Client: The target is a DUF1905 domain-containing protein.

Target sequence: MIGIGLAVEFRTGCEGLGSVVVEWAFDGEVIEWRGPAPYFFVAMPEADSAELKEEARSLIYWGQIPVLVIIGGTEFRTALFPRGGRYLVPLKDAVRHAESIGEGDTVAVVLRPAPKGS

Starting minibinder sequence: DSRDLKVYMAVKDGEDYVVFAMEKNGKVLVAIVNFDNDIPHYKALKITKEEFEELLKNFDSYVEITEEIDEETYENMKKQFKEFVKEKLGV

Predicted complex (target, then binder):
Amino acid sequence: MIGIGLAVEFRTGCEGLGSVVVEWAFDGEVIEWRGPAPYFFVAMPEADSAELKEEARSLIYWGQIPVLVIIGGTEFRTALFPRGGRYLVPLKDAVRHAESIGEGDTVAVVLRPAPKGS
Amino acid sequence: DSRDLKVYMAVKDGEDYVVFAMEKNGKVLVAIVNFDNDIPHYKALKITKEEFEELLKNFDSYVEITEEIDEETYENMKKQFKEFVKEKLGV
């Protein structure tokens, strides 16, 4: 029988708490700006954009937020652009080809602030 | 009331850029920022208006977003732009 000695004094803060990464997840429609060379993006919802701006305020650089993005099986880095109260997620050719993404598609996006590398 | 710092999103060779431009004393002060890599690249230029128009046309695509930026973000961009061009161009 084990019983005594369980009245152990705890002298440290929180235990068992792992690292928490704040991520945003949303669905968005792929939009193309037509021109000589098309430009593709997905706009983050307005409410999510406002939350991200506050959370990543110290990372904002030239009005942009560096992020790590996951769409499908593809993970990539980019910088979000501010437009119309929303942050735009640029979709480079490599990402679109890897995920078979086209204008008008709805994609599930997960992203988190990712400080610039050194 | 009008925004004197102009802001453009641009693409060249699959890379994303933001272009900032302000007219001053008959010239255009320009900052070009690429932010898609772990190490951001940026360039400062002091050029004529005609040269600036040509610079924009050298991108594969661009769009002006000046008036679509919220006031707080715009003011922070403008502050950063002024400090950057003062440092890099001596203005």
């Amino acid at each position: 029988m084990i019983g005594i000695g369980l009245a152990v004094e705890f002298r440290t803060g929180c235990e068992g708490l792992g690292s928490v990464v704040v991520e945003w997840a949303f669905d968005g429609e792929v939009i193309e700006w037509r021109g000589p060379a098309p430009y593709f993006f997905v706009a983050m919802p307005e409410a999510d954009s406002a939350e991200l701006k506050e959370e990543a305020r110290s990372l904002i650089y030239w009005g942009q937020i560096p992020v790590l993005v996951i769409i499908g099986g593809t993970e990539f880095r980019t910088a979000l652009f501010p437009r119309g109260g929303r942050y735009l997620v640029p979709l480079k050719d490599a990402v679109r080809h890897a995920e078979s993404i086209g204008e008008g598609d709805t994609v599930a996006v997960v992203l988190r602030p990712a400080p610039k590398g050194s | 009331d009008s925004r004197d710092l102009k802001v453009y999103m641009a693409v060249k060779d699959g890379e994303d850029y933001v272009v900032f431009a302000m007219e001053k004393n008959g010239k255009v002060l320009v900052a070009i920022v690429n932010f898609d890599n772990d190490i951001p690249h940026y360039k400062a230029l002091k050029i004529t208006k005609e040269e600036f128009e040509e610079l924009l046309k050298n991108f594969d695509s661009y769009v002006e977003i000046t008036e679509e930026i919220d006031e707080e973000t715009y003011e922070n961009m403008k502050k950063q732009f002024k400090e950057f061009v003062k440092e890099k161009l001596g203005v």

Consultant: All the structures and changes in binding discussed here are predictions, not measurements.

Client: What happens with F20W+E72R in the binder?

Consultant: Predicted affinity falls sharply. In the parent sequence, meaning the best design so far, F20 rests against target W62, and E72 forms salt bridges with target K53 and R57. The variant cannot be placed reliably on the target, so its contacts are unknown. Arginine probably repels those positive residues, and tryptophan may crowd W62, but the two effects cannot be separated.

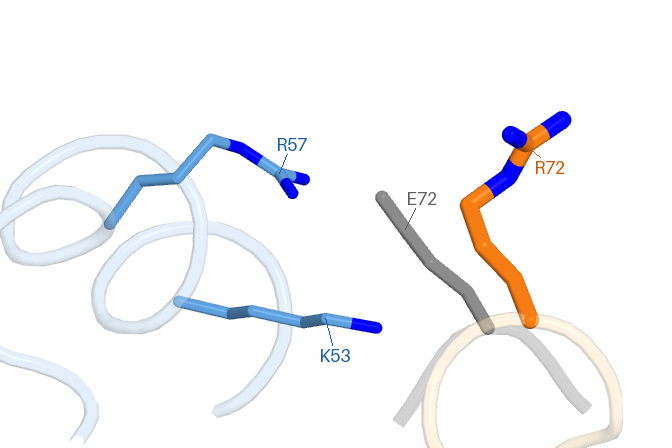
E72R laid onto the parent's pose near target K53 and R57, with the old side chain gray, the new one orange and target residues blue. Each close-up shows one of several predicted models, with close polar atoms joined by dashes; the text follows the consensus of the predictions, so the two can differ.

Client: And if E72R comes with a different partner, as D36N+E72R?

Consultant: That is predicted to be deleterious too. Again no dependable bound arrangement emerges. Besides reversing the charge at binder position 72, it removes the charge with which D36 pairs with target K92. The shared E72R is a plausible culprit in both variants, although it never appears alone.

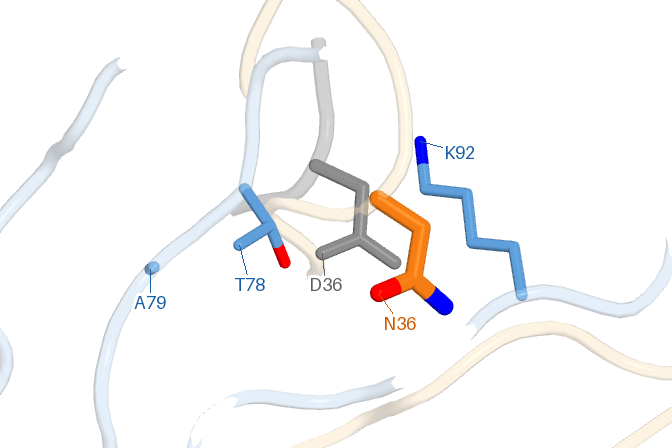
D36N beside target T78, A79 and K92.

Client: What about A31I+D70Q?

Consultant: It is predicted to be neutral, so the parent sequence stays. Isoleucine at binder position 31 touches target W62, as alanine does. In a binder loop, Q70 gives up the aspartate's salt bridge to target K53 and lies against target G85. That bridge seems dispensable, perhaps because binder E72 also pairs with K53.

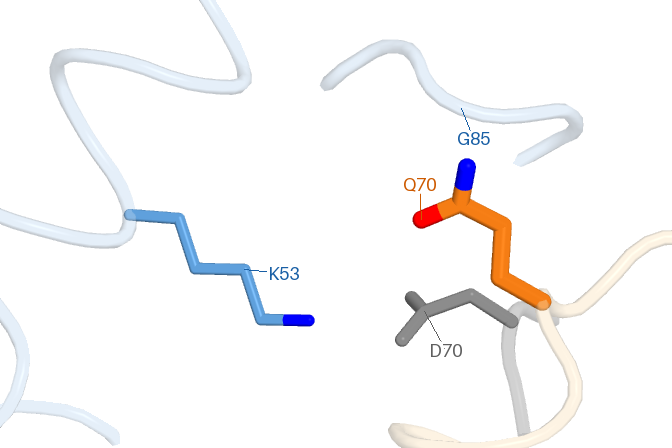
D70Q with target K53 and G85.

Client: How does M9L fare by itself?

Consultant: Predicted affinity is essentially unchanged. M9, on the binder's first strand, sits among target W33, Y39, F81 and L88. Leucine keeps only Y39 and F81, while binder N37 gains a backbone hydrogen bond to target K116. A shorter hydrophobic side chain appears adequate for this largely aromatic patch.

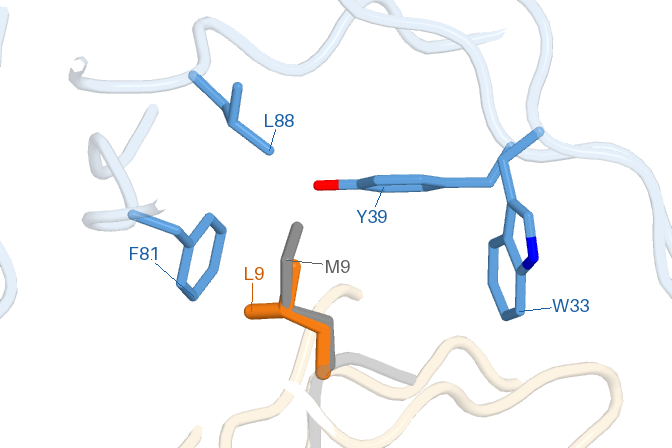
M9L among target W33, Y39, F81 and L88.

Client: What does F35V+E68G do?

Consultant: The pair is expected neither to help nor to hurt. Binder F35 spans target Y61, Q64, P66, A79 and K116, whereas valine reaches just Q64 and A79. Glycine at loop position 68 loses the packing and salt bridge with target R83 but retains the backbone hydrogen bond to target G84, which needs no side chain. The contacts do not explain why these losses cost so little.

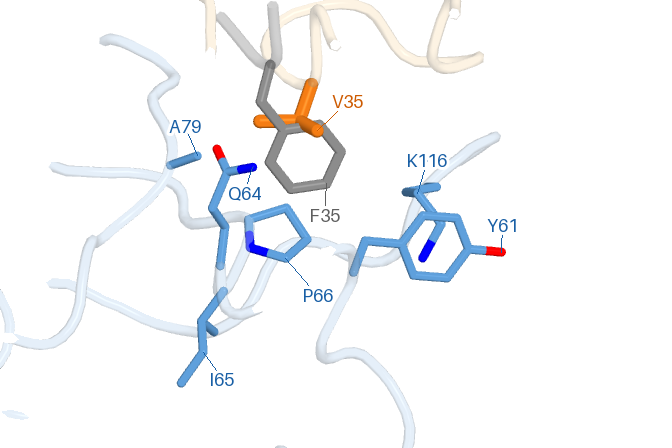
F35V with target Y61, Q64, P66, A79 and K116.

Client: And D38S+P40G?

Consultant: Predicted affinity holds steady. Binder D38 only grazes target K116, and serine finds no lasting contact. Binder P40 leans on the same lysine, which glycine hardly reaches. This suggests that those contacts with K116 contribute little.

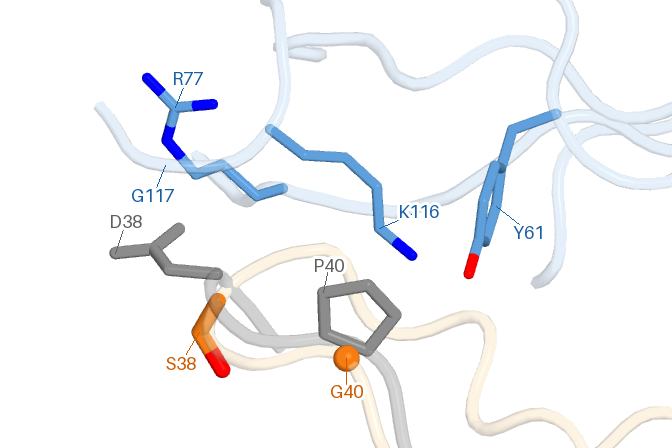
D38S+P40G near target Y61, R77, K116 and G117.

Client: What is the outcome for E68Y?

Consultant: It is expected to hurt. Tyrosine cannot reproduce the glutamate's salt bridge with target R83, and the binder's placement becomes uncertain. Yet the variant with E68G loses that bridge without an overall penalty, so charge alone is an unlikely explanation. The bulky ring may instead disturb the loop's backbone pairing with target G84.

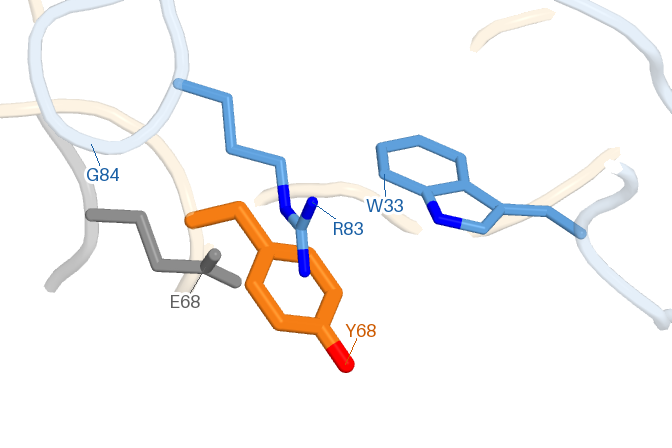
E68Y near target W33, R83 and G84.

Client: Where does Y17F+E72V stand?

Consultant: Predicted affinity falls. Binder Y17 merely brushes target F81, and phenylalanine makes no consistent contact. Valine at position 72, on the binder's second helix, loses both salt bridges to target K53 and R57. Hydrogen bonds from binder T73 to target K53 and from binder S61 to the backbone of target A37 also disappear. Losing the glutamate is the likelier cause, consistent with both E72R variants.

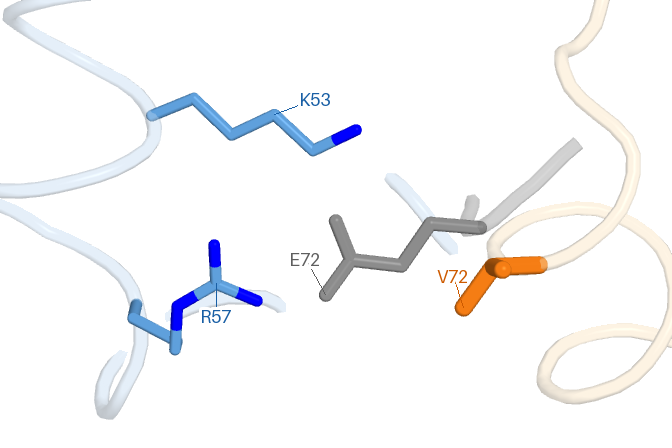
E72V with target K53 and R57.

Client: How about M9S+E68V?

Consultant: This variant is predicted to be deleterious. The modelled complex is too uncertain to supply new contacts. A small, polar serine would probably cover the hydrophobic patch around target W33 and F81 poorly. Valine, branched close to the backbone, might distort the binder loop beside target G84. Either replacement, or both, could be responsible.

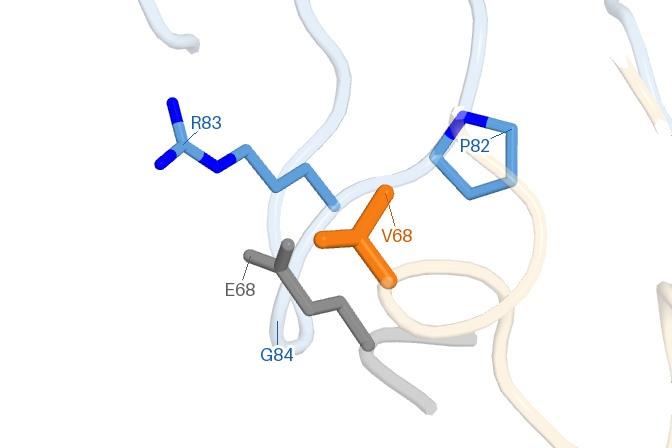
E68V beside target P82, R83 and G84.

Client: What comes of M9L+D60K?

Consultant: No real change in affinity is predicted. Binder L9 again covers part of the methionine's patch, this time target W33 and F81. At binder position 60, lysine lies against target A37 just as aspartate does. Alanine carries no charge, which may be why the reversal is tolerated.

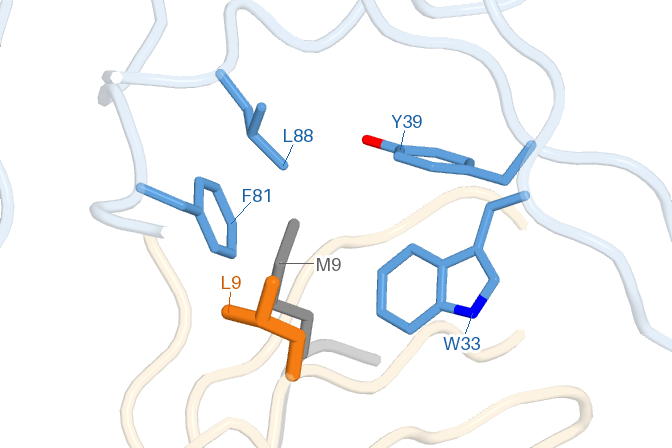
M9L with target W33, Y39, F81 and L88.

Client: And E68D+F84M?

Consultant: Together they are predicted to be neutral. Aspartate, though shorter than glutamate, preserves the salt bridge to target R83 and the backbone hydrogen bond to target G84. Methionine at binder position 84 takes over the phenylalanine's contact with target W62, which binder Y42 now touches too. Each replacement appears to do the old residue's job.

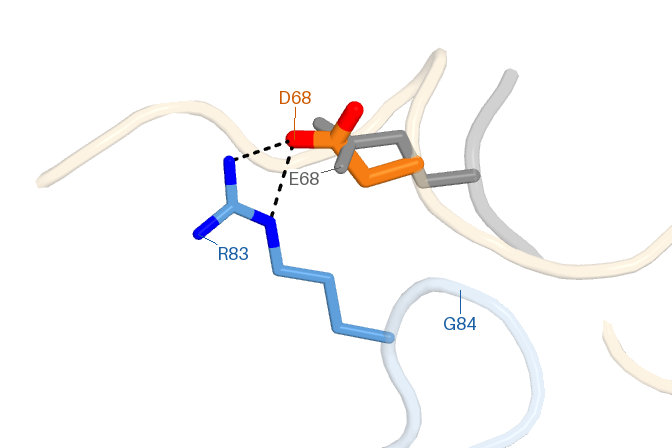
E68D with target R83 and G84.

Client: What happens with S61D+M77R?

Consultant: It is expected to hurt badly. In the parent sequence, S61 hydrogen bonds to the backbone of target A37, and M77 nestles against target W62, G63 and P82. The variant has no trustworthy bound structure. Arginine may force a charge into a largely nonpolar contact, and aspartate cannot donate a hydrogen bond as serine's hydroxyl can, but neither can be blamed separately.

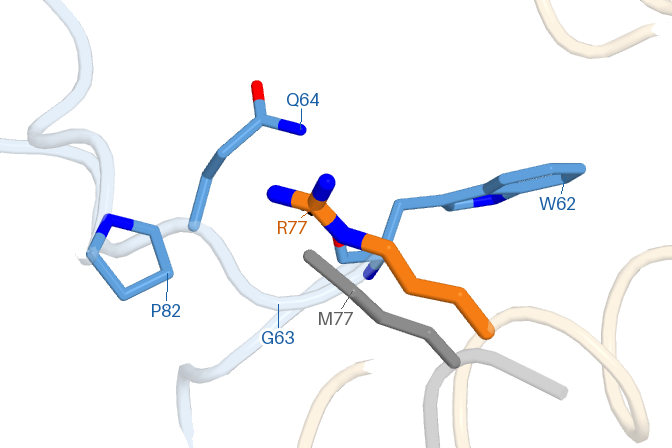
M77R near target W62, G63, Q64 and P82.

Client: How does Y17I+D36Y compare?

Consultant: Predicted affinity stays about level, so the parent sequence is still the starting one. Binder I17 loses the tyrosine's faint contact with target F81, and Y36 loses the aspartate's salt bridge with target K92. Neither new side chain settles against the target, suggesting that this bridge is dispensable.

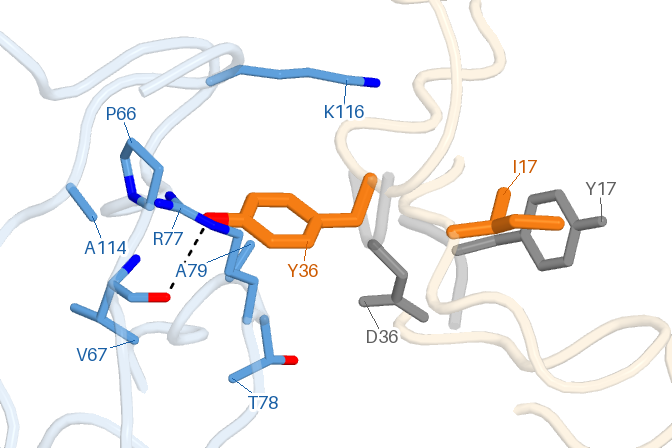
Y17I+D36Y with target P66, R77, T78, A79 and K116.

Client: And D16L+D36Y?

Consultant: Predicted affinity rises greatly, and this variant becomes the parent sequence. D16, on the binder's second strand, only skims the target, whereas leucine fits against target Y39, F41, F81 and P90. Binder Y36 trades the K92 salt bridge for contacts with target T78, A79 and F81, and binder M9 shifts from target Y39 to F41.

An aspartate is costly to strip of water beside aromatic rings and proline, while leucine benefits from burial there. Since D36Y brings no gain alongside Y17I, D16L is probably the main contributor, although it never appears alone and the two may cooperate.

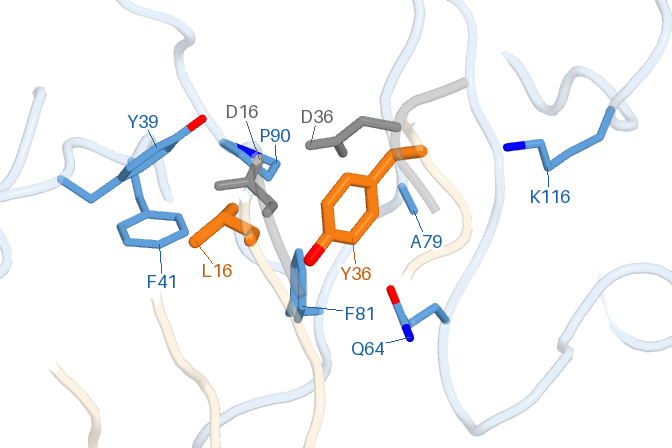
D16L+D36Y with target Y39, F41, A79, F81 and P90.

Client: On that parent sequence, what does Y42E+V63M do?

Consultant: The pair is predicted to be beneficial, and both replacements are carried forward. Glutamate at binder position 42 keeps the tyrosine's contact with target Y61 and adds a hydrogen bond to it. Methionine at 63 touches target W33, as valine does, and its flexible chain may fit the ring better. Binder N37 also gains a hydrogen bond to target K92. The benefit cannot be assigned to either replacement alone.

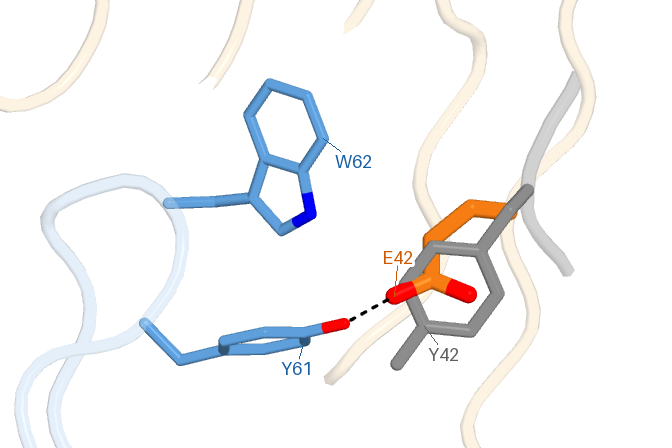
Y42E beside target Y61 and W62.

Client: What about D38G?

Consultant: It is expected to help, and it joins the parent sequence. In this binder loop, aspartate only grazes target R77 and K116, and glycine is similarly marginal near target P66, R77 and T78. Binder P40 gains contact with target Y61, while binder F35 loses target P66 and K116. These contacts do not clearly explain the gain. Glycine may permit a more favorable backbone turn, which would fit the lack of benefit from serine in D38S+P40G.

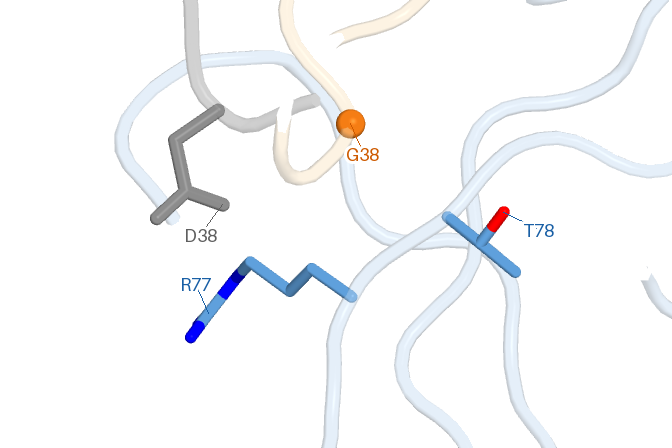
D38G near target R77 and T78, with the old binder laid onto the new pose.

Client: How does G38Q+E72H fare?

Consultant: Predicted affinity falls steeply, so neither replacement is kept. Binder Q38 reaches target P66 but gives up glycine's backbone freedom. Histidine at 72 offers a hydrogen bond to target K53 in place of salt bridges to K53 and R57, and binder N37 loses its bond to target K92. The glutamate's proximity to negatively charged target E54 is relieved, but that apparently does not compensate. Both replacements may contribute.

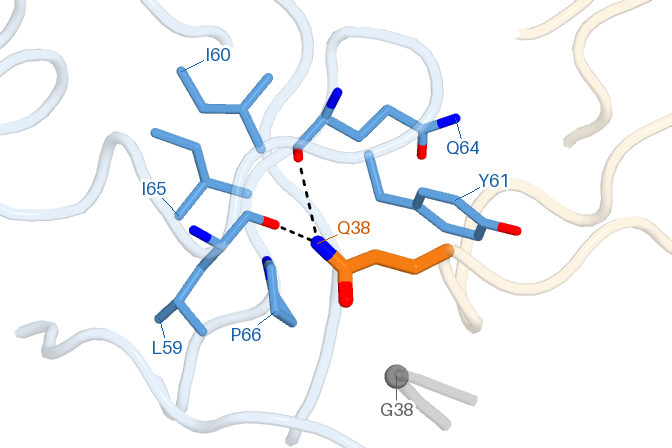
G38Q near target Y61, Q64 and P66, with the old binder laid onto the new pose.

Client: What is the result of Y36W+I39D?

Consultant: It is predicted to be neutral, leaving the parent sequence as it is. Binder Y36 now only brushes target K92, and tryptophan does likewise. Binder I39 has no persistent contact, whereas aspartate hydrogen bonds to the backbone of target G117. That bond, near the end of the target chain, may be worth little more than one to water.

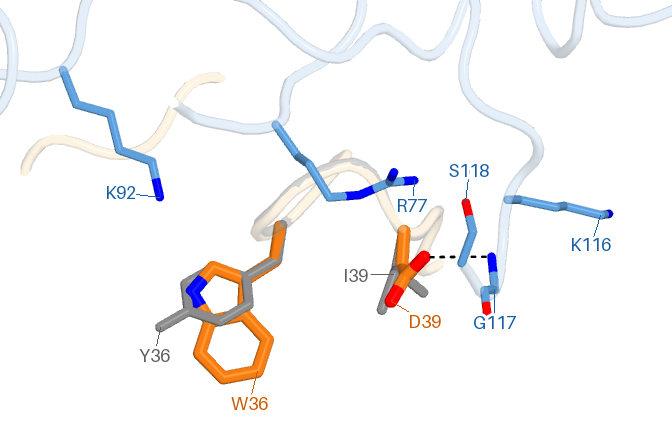
Y36W+I39D with target R77, K92, K116, G117 and S118.

Client: And F20N+F84Y?

Consultant: Affinity is expected to stay about the same, and the pair is not adopted. Binder N20 and Y84 both lie against target W62, like the phenylalanines they replace. Several binder side chains surround this tryptophan, which may explain why a smaller, polar residue at position 20 is tolerated.

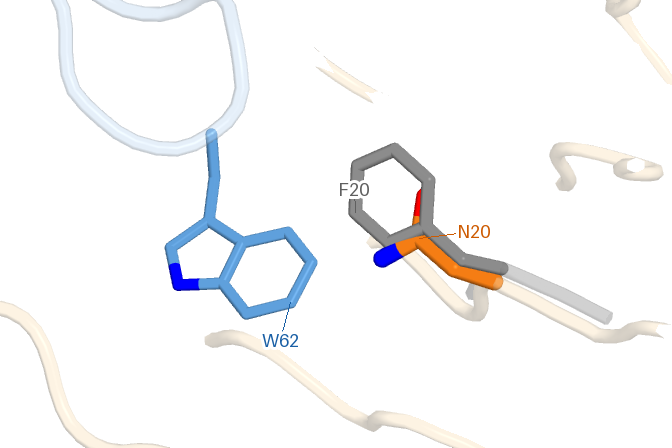
F20N beside target W62.

Client: Which design ranks highest overall?

Consultant: The one carrying D16L+D36Y+D38G+Y42E+V63M. Its predicted affinity is far above that of the starting sequence, and its interface is modelled with confidence.

Final sequence: DSRDLKVYMAVKDGELYVVFAMEKNGKVLVAIVNFYNGIPHEKALKITKEEFEELLKNFDSYMEITEEIDEETYENMKKQFKEFVKEKLGV

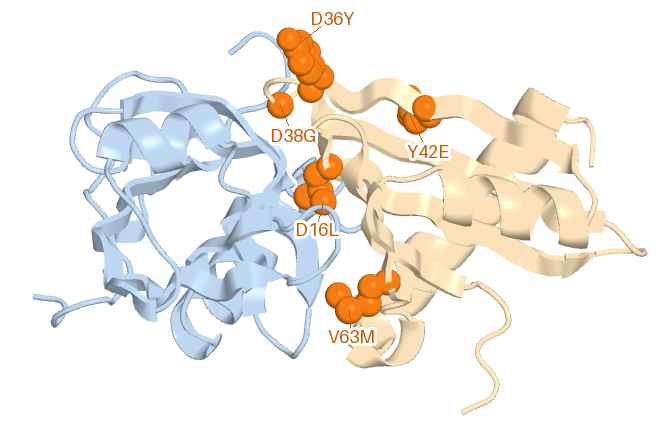
The whole final complex, with the target pale blue, the binder pale orange and side chains that differ from the start as orange spheres.

Client: What does this target want from a binder?

Consultant: The predictions favor hydrophobic cover for two aromatic regions. Target W33, Y39, F41, F81 and P90 are met by binder M9, V11, L16, V18 and M63. Leucine at 16 is the likeliest source of the largest gain, and position 9 accepts methionine or leucine. Target W62 is surrounded by binder F20, A31, V33, M77, Q80, F81 and F84, with some latitude at 20, 31 and 84.

Around these regions, they favor binder glutamate at 72 facing target K53 and R57, and glycine at loop position 38. Binder E42, favored together with M63, hydrogen bonds to target Y61 and W62. Binder position 68 accepts glutamate, aspartate or glycine, all of which keep the backbone bond to target G84.

The predictions argue against tyrosine at binder position 68 and against removing the negative charge at 72. With less certainty, because each comes in only one pair, they also disfavor M9S, F20W, G38Q, S61D, E68V and M77R.